# Designing a minibinder for a DUF4242 protein

The target is a DUF4242 domain-containing protein from Pseudoxanthomonas winnipegensis.

Target sequence: MLLRRVTPCKTVRATIRLPRVHATSFEEAIVPKYVIERDIPGAGKLTPAELNGISQQSCSVLHGMGPQIQWLHSYVTDDKIYCVYIAPDEASVREHAAKGGFPANSVAQVRTVIDPTTAEA

Starting binder sequence: SEKERELADLIRGIFLMMRIYLRPLRDLIESGASREKILKTIRIMERSARDEEKAIKKEIEEILQ

The two are predicted to dock like this:
């Protein structure tokens, strides 16, 4: 019996360019980030096999949607999954959810990221 | 085809989510969770199903175009 390989999600390949390259390349590298809250009762007790199935479903949908939307990672809590995506707009995030059968109870665009270094004014 | 793959993804997603909702519900009942906790869980599942139905209807219309 052969193990079926799942096509892994691909990230957009980074292109290293000199700073004086035209603004179009720079603008294409700046893509909005989203946090999606999903109500999934019992999420924290999902087995590795169940998480694998969810991940494969997400990657299959992403493969069909193209490289403009990327799944970065997700945080699985007791009854929710918080997913972090790069996408051109909220509609793309909701399209991924609809095509995959995933709830998208809240979709929030990241405006800024803070950490301890933010306190160093 | 692309349409067949999109429909397959959609159908697979529906059944996947059904399984991962039903197992936690069964676990709550087996662990002796209160009626109130079980009903709260069911209500969350019902809300999710309603929201997904709206989204899925839109996707089906686009696939069949």
């Amino acid at each position: 019996m052969l193990l079926r390989r799942v096509t892994p999600c691909k990230t957009v390949r980074a292109t290293i360019r000199l700073p004086r390259v035209h603004a179009t390349s720079f603008e294409e590298a700046i893509v909005p980030k989203y946090v999606i809250e999903r109500d999934i009762p019992g999420a924290g007790k999902l087995t590795p096999a169940e998480l694998n199935g969810i991940s494969q479903q997400s990657c299959s949908v992403l493969h069909g949607m193209g490289p403009q939307i990327q799944w970065l990672h997700s945080y699985v809590t007791d009854d929710k999954i918080y997913c972090v995506y790069i996408a051109p707009d909220e509609a793309s995030v909701r399209e991924h959810a609809a095509k995959g059968g995933f709830p998208a109870n809240s979709v929030a665009q990241v405006r800024t990221v803070i950490d301890p270094t933010t306190a160093e004014a | 085809s692309e349409k067949e793959r999109e429909l397959a993804d959609l159908i697979r997603g529906i059944f996947l989510m059904m399984r991962i909702y039903l197992r936690p519900l069964r676990d709550l009942i087996e662990s002796g969770a209160s009626r109130e906790k079980i009903l709260k869980t069911i209500r969350i599942m019902e809300r999710s199903a309603r929201d997904e139905e709206k989204a899925i209807k839109k996707e089906i219309e686009e696939i069949l175009q």

Every structure and binding effect described here is a computational prediction, not a measurement.

## Helix 1 near target K45 and E50

What happens when R23→Q removes a positive charge from the binder's first helix?

Result: Predicted binding is much weaker. R23 forms a salt bridge with target E50, packs against it and hydrogen-bonds to the backbone of target K45. Glutamine is shorter and neutral, so it cannot supply that charge pair. The variant has no reliable modelled placement on the target, which suggests that the arginine is an anchor. R23 stays.

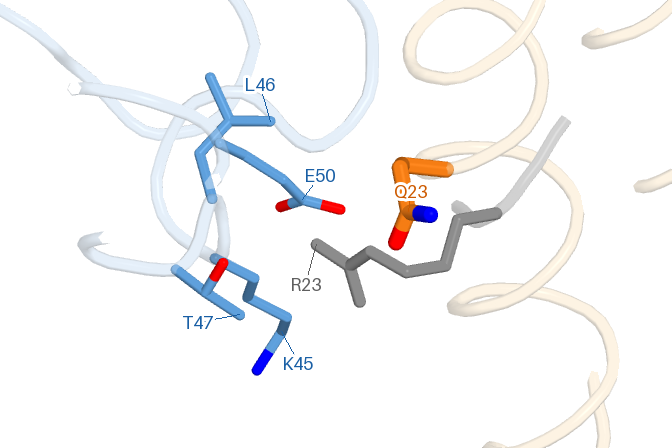
R23→Q laid onto the earlier design's pose near target K45 and E50, with the old side chain gray, the new one orange and target residues blue. The close-ups each come from a single predicted structure, whose polar contacts are dashed; a bond that most other predictions lack is treated as absent in the text.

Next door in helix 1, what does P24→E do?

Result: This edit is predicted to boost binding. The proline rests against target G42. Glutamate keeps that contact, adds target P41 and forms a salt bridge with target K45, although it also lies near the like-charged target D79. Elsewhere, binder R5 gains a hydrogen bond to the backbone of target S60, while binder L16 and Y21 lose some packing. The new charge pair probably helps, as may removing a proline from a helix. The variant becomes the best design so far.

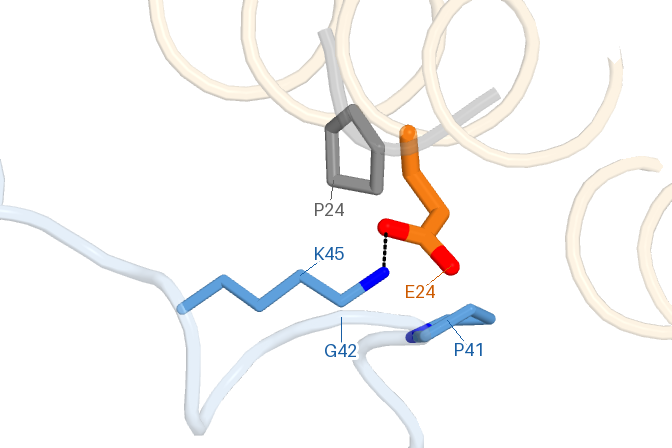
P24→E beside target P41, G42 and K45.

How does the binder fare with R19→G and R26→K together, both in helix 1?

Result: Predicted binding is much stronger. Neither position holds a steady contact with the target before or after. Nearby, binder L16 regains its packing on target G53, binder I20 packs against target E50, and binder E24 no longer sits close to target D79. The helix may settle differently, but these shifts do not clearly explain so large a gain, and neither edit can be credited alone. Both are carried forward.

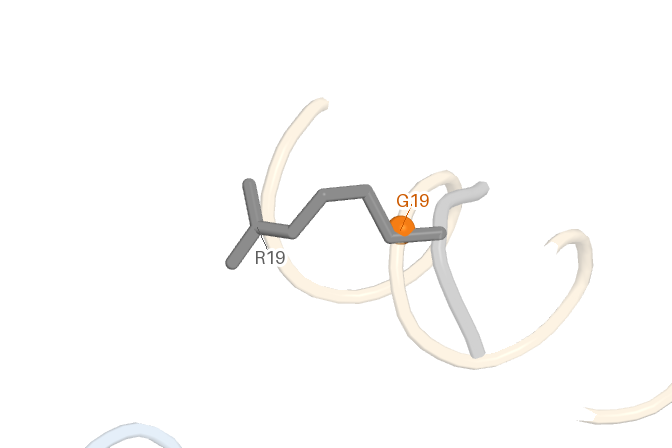
The site of R19→G, with no target residue close enough to be drawn.

## Helix 2 and the target-facing side of helix 1

Does it matter if D51→E lengthens an acidic side chain in helix 2 by one carbon?

Result: The variant is far inferior by the score to the best design so far. D51 has no steady target contact, and E51 only grazes target N105. Helix 2 gains contacts with target N105, P103 and K99, but in helix 1, R12 loses its hydrogen bond to target S60, and L16 and I20 lose packing on target G53 and E50. The binder may be shifting toward helix 2 at the expense of more valuable contacts. D51 is kept.

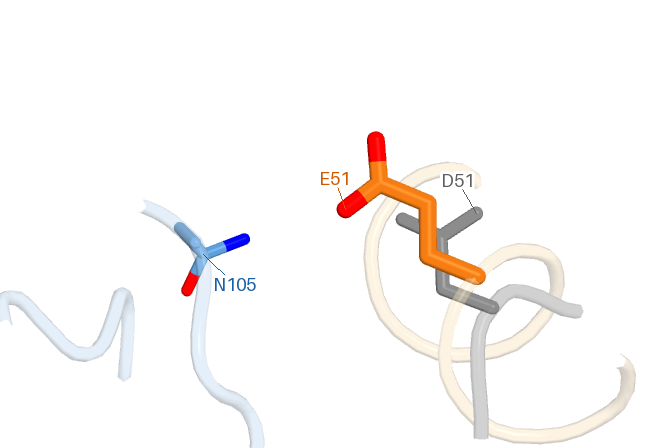
D51→E next to target N105.

What follows from pairing D9→W with G13→E, one turn apart in helix 1?

Result: The pair is predicted to diminish binding sharply. Binder D9 hydrogen-bonds to target S60 and, through its backbone, to target Q57, and it packs on target V61. Binder G13 lightly touches target Q57 and G100. With both replaced, no dependable bound arrangement emerges. A bulky ring or a charged side chain in place of glycine could crowd this surface, but their effects cannot be separated. Both edits are dropped.

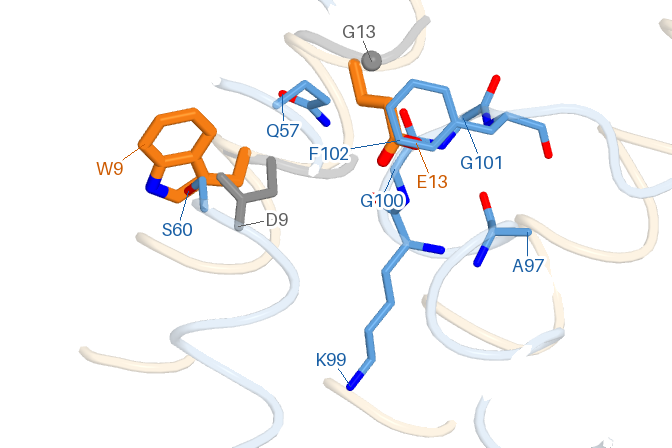
D9→W and G13→E laid onto the earlier design's pose, near target Q57, S60, K99 and G100.

What about two nonpolar replacements, R12→M in helix 1 and A55→L in helix 2?

Result: Predicted binding is essentially unchanged. Methionine gives up the arginine's hydrogen bonds to target Q57 and S60 and just brushes Q57. Leucine packs on target A98, as alanine does. Elsewhere, helix 1 gains contacts with target K99, F102 and I40, while binder M45 and E52 lose their packing on target P41 and G101. Gains and losses may cancel, or each may matter little. Neither edit is adopted.

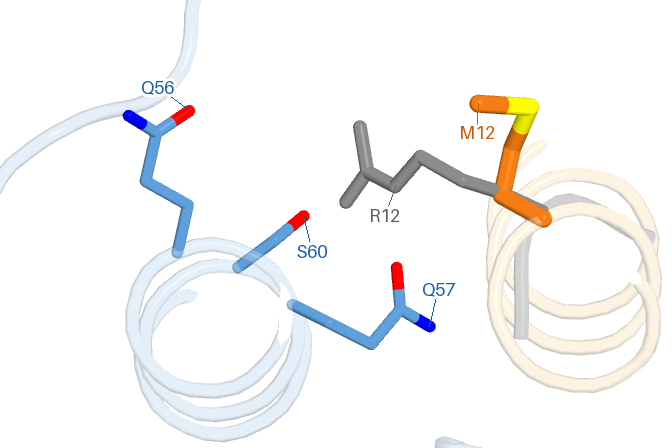
R12→M near target Q56, Q57 and S60.

How do Y21→N and E24→V, both in helix 1, affect the design?

Result: Together they make predicted binding far weaker. At this stage binder Y21 makes only light contact with target D39, P41 and P103, while binder E24 packs on target P41 and G42 and pairs with target K45. The variant cannot be placed on the target with confidence. Valine cannot form the salt bridge, a plausible cause given the earlier gain from glutamate, but losing the aromatic ring may also contribute. Y21 and E24 remain.

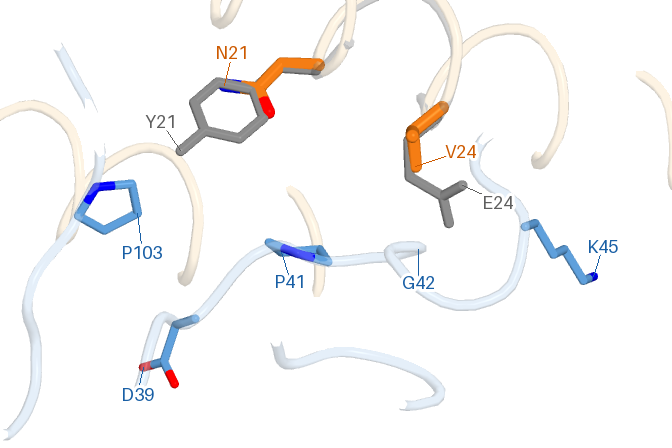
Y21→N and E24→V near target D39, P41, G42, K45 and P103.

Back in helix 2, what is the effect of E52→N?

Result: The variant is superior by the score. Glutamate packs on target G101, whereas the shorter, neutral asparagine hardly reaches it. Meanwhile, binder M17 gains packing on target F102, and binder Y21 on target I40 and P41. Binder L16, I20 and M45 lose contacts with target Q57, E50 and P41, respectively. A smaller, uncharged residue may let helix 1 fit more closely against the target's nonpolar loop residues. This is now the best design so far.

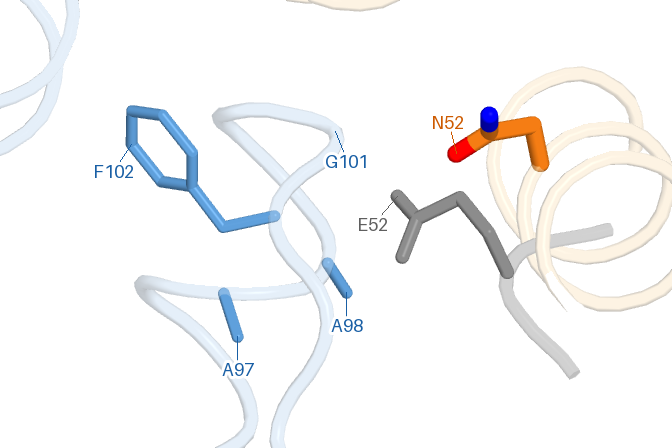
E52→N beside target A98, G101 and F102.

## The middle of helix 1

What changes when L16→M puts a more flexible nonpolar side chain here?

Result: By the score, the two designs are about level. Leucine packs on target G53 and I54. Methionine keeps both and also reaches target Q57 and F102, while binder R12 loses its hydrogen bond to target S60. Either side chain seems to cover this patch adequately, and the wider reach brings no predicted benefit. L16 is retained.

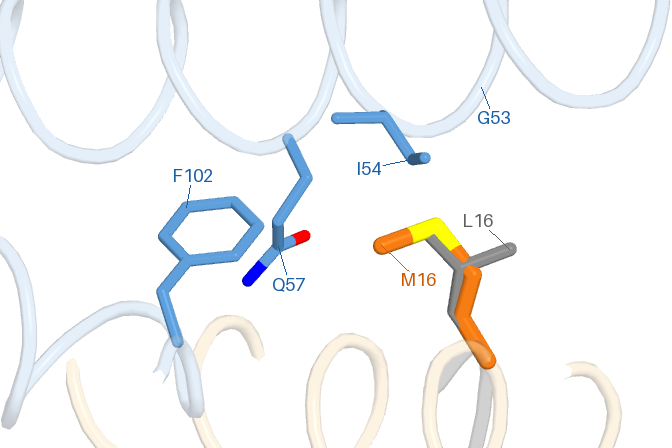
L16→M among target G53, I54, Q57 and F102.

How does the interface respond to an aromatic ring introduced by G13→Y?

Result: The edit is predicted to diminish binding. Where glycine only skims target Q57 and G100, tyrosine packs on target I54, Q57, G101 and F102, and binder D9, M17 and I20 gain packing too. However, binder E6 loses its salt bridge with target K99, L10 loses its packing on that lysine, and D9 loses its backbone hydrogen bond to target Q57. The ring probably acts as a wedge, lifting the start of helix 1 off the target. G13 stays.

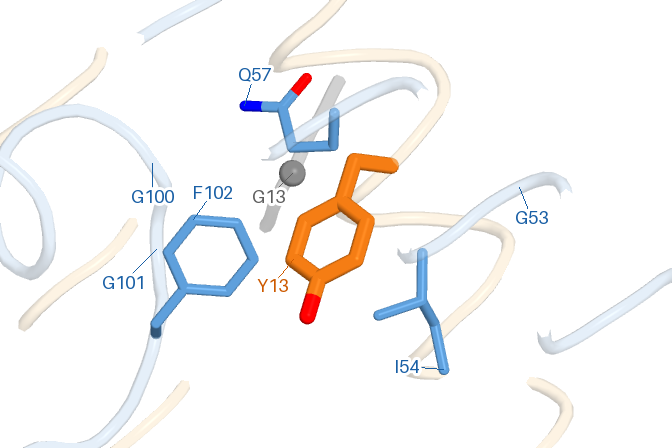
G13→Y among target I54, Q57, G100, G101 and F102.

And what if G13→L is combined with L16→R?

Result: Predicted binding is far weaker, and the variant finds no well-defined position on the target. Leucine adds bulk where glycine lies near target Q57 and G100, while arginine puts a charge where binder L16 packs on target G53 and I54. Either could be responsible. Crowding at position 13 would fit all three replacements tried there, though only tyrosine is tested alone. Neither edit is kept.

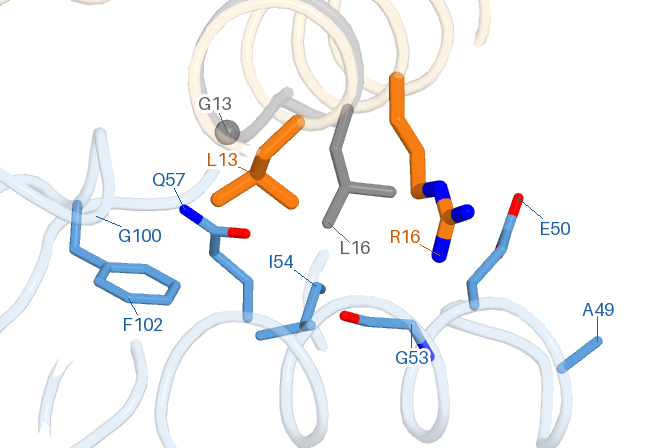
G13→L and L16→R near target G53, I54, Q57, G100 and F102.

## The edge near target K99 and S60

What comes of trimming a helix 2 side chain with E59→A?

Result: Predicted binding hardly moves. Binder E59 has only a glancing contact with target K99, and alanine has no steady contact at all. Opposite charges can be neighbours without forming a salt bridge, and this pair appears to contribute little. The edit is not carried forward.

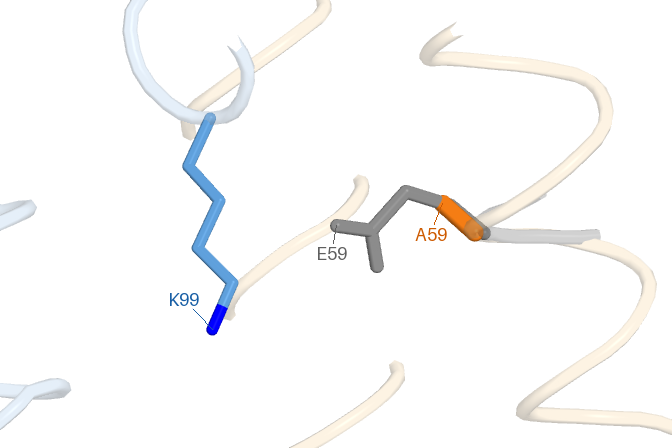
E59→A near target K99.

What happens when E6→V and D9→I replace two acids early in helix 1 with branched nonpolar residues?

Result: Predicted binding is stronger. At binder position 6, a salt bridge with target K99 gives way to packing on the same lysine, whose long carbon chain can suit a nonpolar partner. Binder I9 packs on target S60 instead of hydrogen-bonding to it, and keeps the backbone hydrogen bond to target Q57. Nonpolar side chains cost less to pull out of water, which may explain the gain, though neither edit is tested alone. Both enter the best design so far.

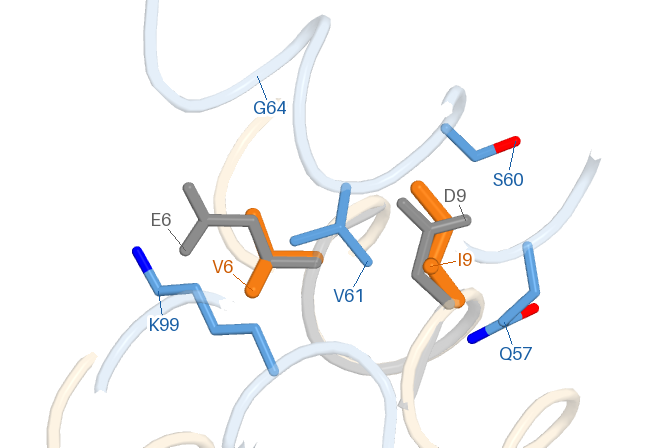
E6→V and D9→I near target Q57, S60, V61 and K99.

One turn farther along helix 1, what does R12→V do?

Result: The variant is neither superior nor inferior by the score. Binder R12 hydrogen-bonds to target Q57 and S60, whereas valine makes only faint contact with Q57. Together with the earlier methionine variant, this suggests that these bonds add little, perhaps because water can satisfy the same groups. R12 stays in place.

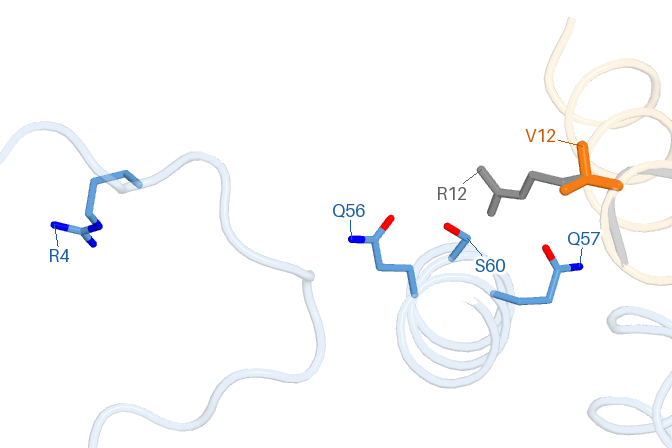
R12→V near target Q56, Q57 and S60.

Near the start of helix 1, how much difference does R5→A make?

Result: No clear change in binding is predicted. Binder R5 hydrogen-bonds to the backbone of target S60, and alanine makes no lasting target contact. A bond from a flexible side chain at the edge of an interface may barely repay the cost of holding that chain still. R5 is kept.

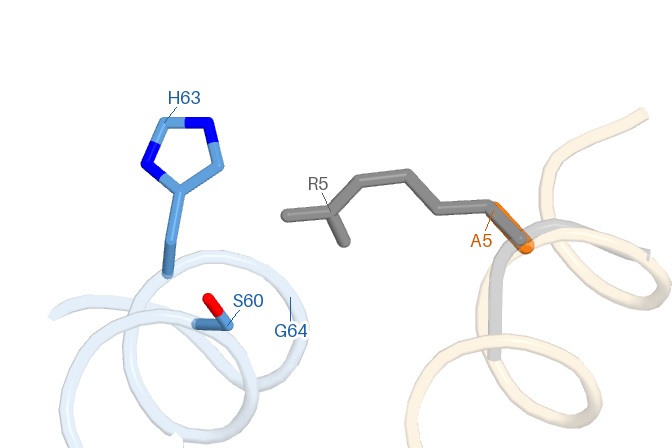
R5→A near target S60, H63 and G64.

What about a larger nonpolar residue at the same position, with R5→L?

Result: Predicted binding stays about the same. The hydrogen bond to the backbone of target S60 is lost again, and leucine finds no steady packing partner. The position seems tolerant of quite different side chains. The edit is not adopted.

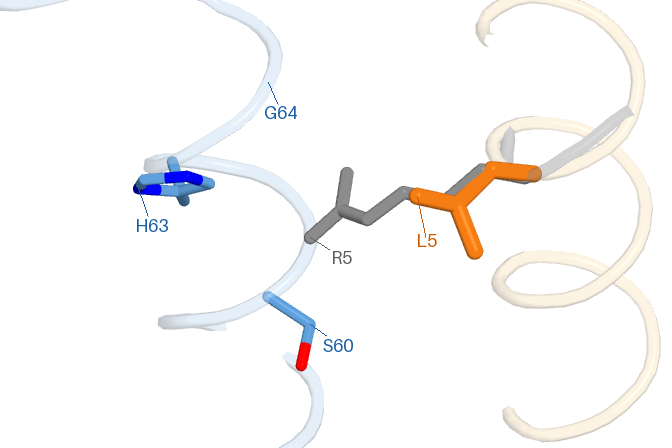
R5→L near target S60, H63 and G64.

## What this target wants from a binder

The best design overall carries E6→V, D9→I, R19→G, P24→E, R26→K and E52→N. Its predicted binding is much stronger than that of the starting design, and its interface is modelled with confidence.

Final binder sequence: SEKERVLAILIRGIFLMMGIYLRELKDLIESGASREKILKTIRIMERSARDNEKAIKKEIEEILQ

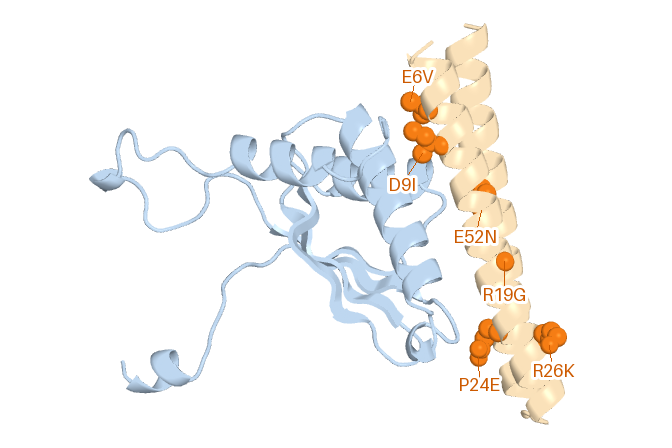
The whole final complex, with the target pale blue, the binder pale orange and the side chains that differ from the start shown as orange spheres.

The predictions favor a binder whose first helix carries most of the interface. At one end, they favor complementary charges: binder R23 against target E50, and binder E24 against target K45, which binder D27 also pairs with in the final model.

In the middle, the favored design offers nonpolar surface. Binder L16, where methionine does about as well, covers target G53 and I54. M17 meets target I40 and F102, I20 meets target L46 and I54, and Y21 meets target I40 and P41. At the other end, binder V6 and I9 are favored as a pair over the original acids, packing on target K99 and S60, with binder L10 also against K99.

Helix 2 adds packing from T41 and I44 on target P41 and from A55 on target A98. The predictions prefer asparagine to glutamate at binder position 52 and aspartate to glutamate at 51. They also favor G19 with K26, for reasons the contacts leave unclear, while positions 5, 12 and 59 tolerate the replacements tried.

The predictions argue against putting bulk at binder G13, removing the charge of R23 or lengthening D51. They also disfavor W9, R16 and N21 with V24, although these appear only in paired edits. Above all, they favor edits that leave helix 1 well seated over those that merely add contacts at one spot.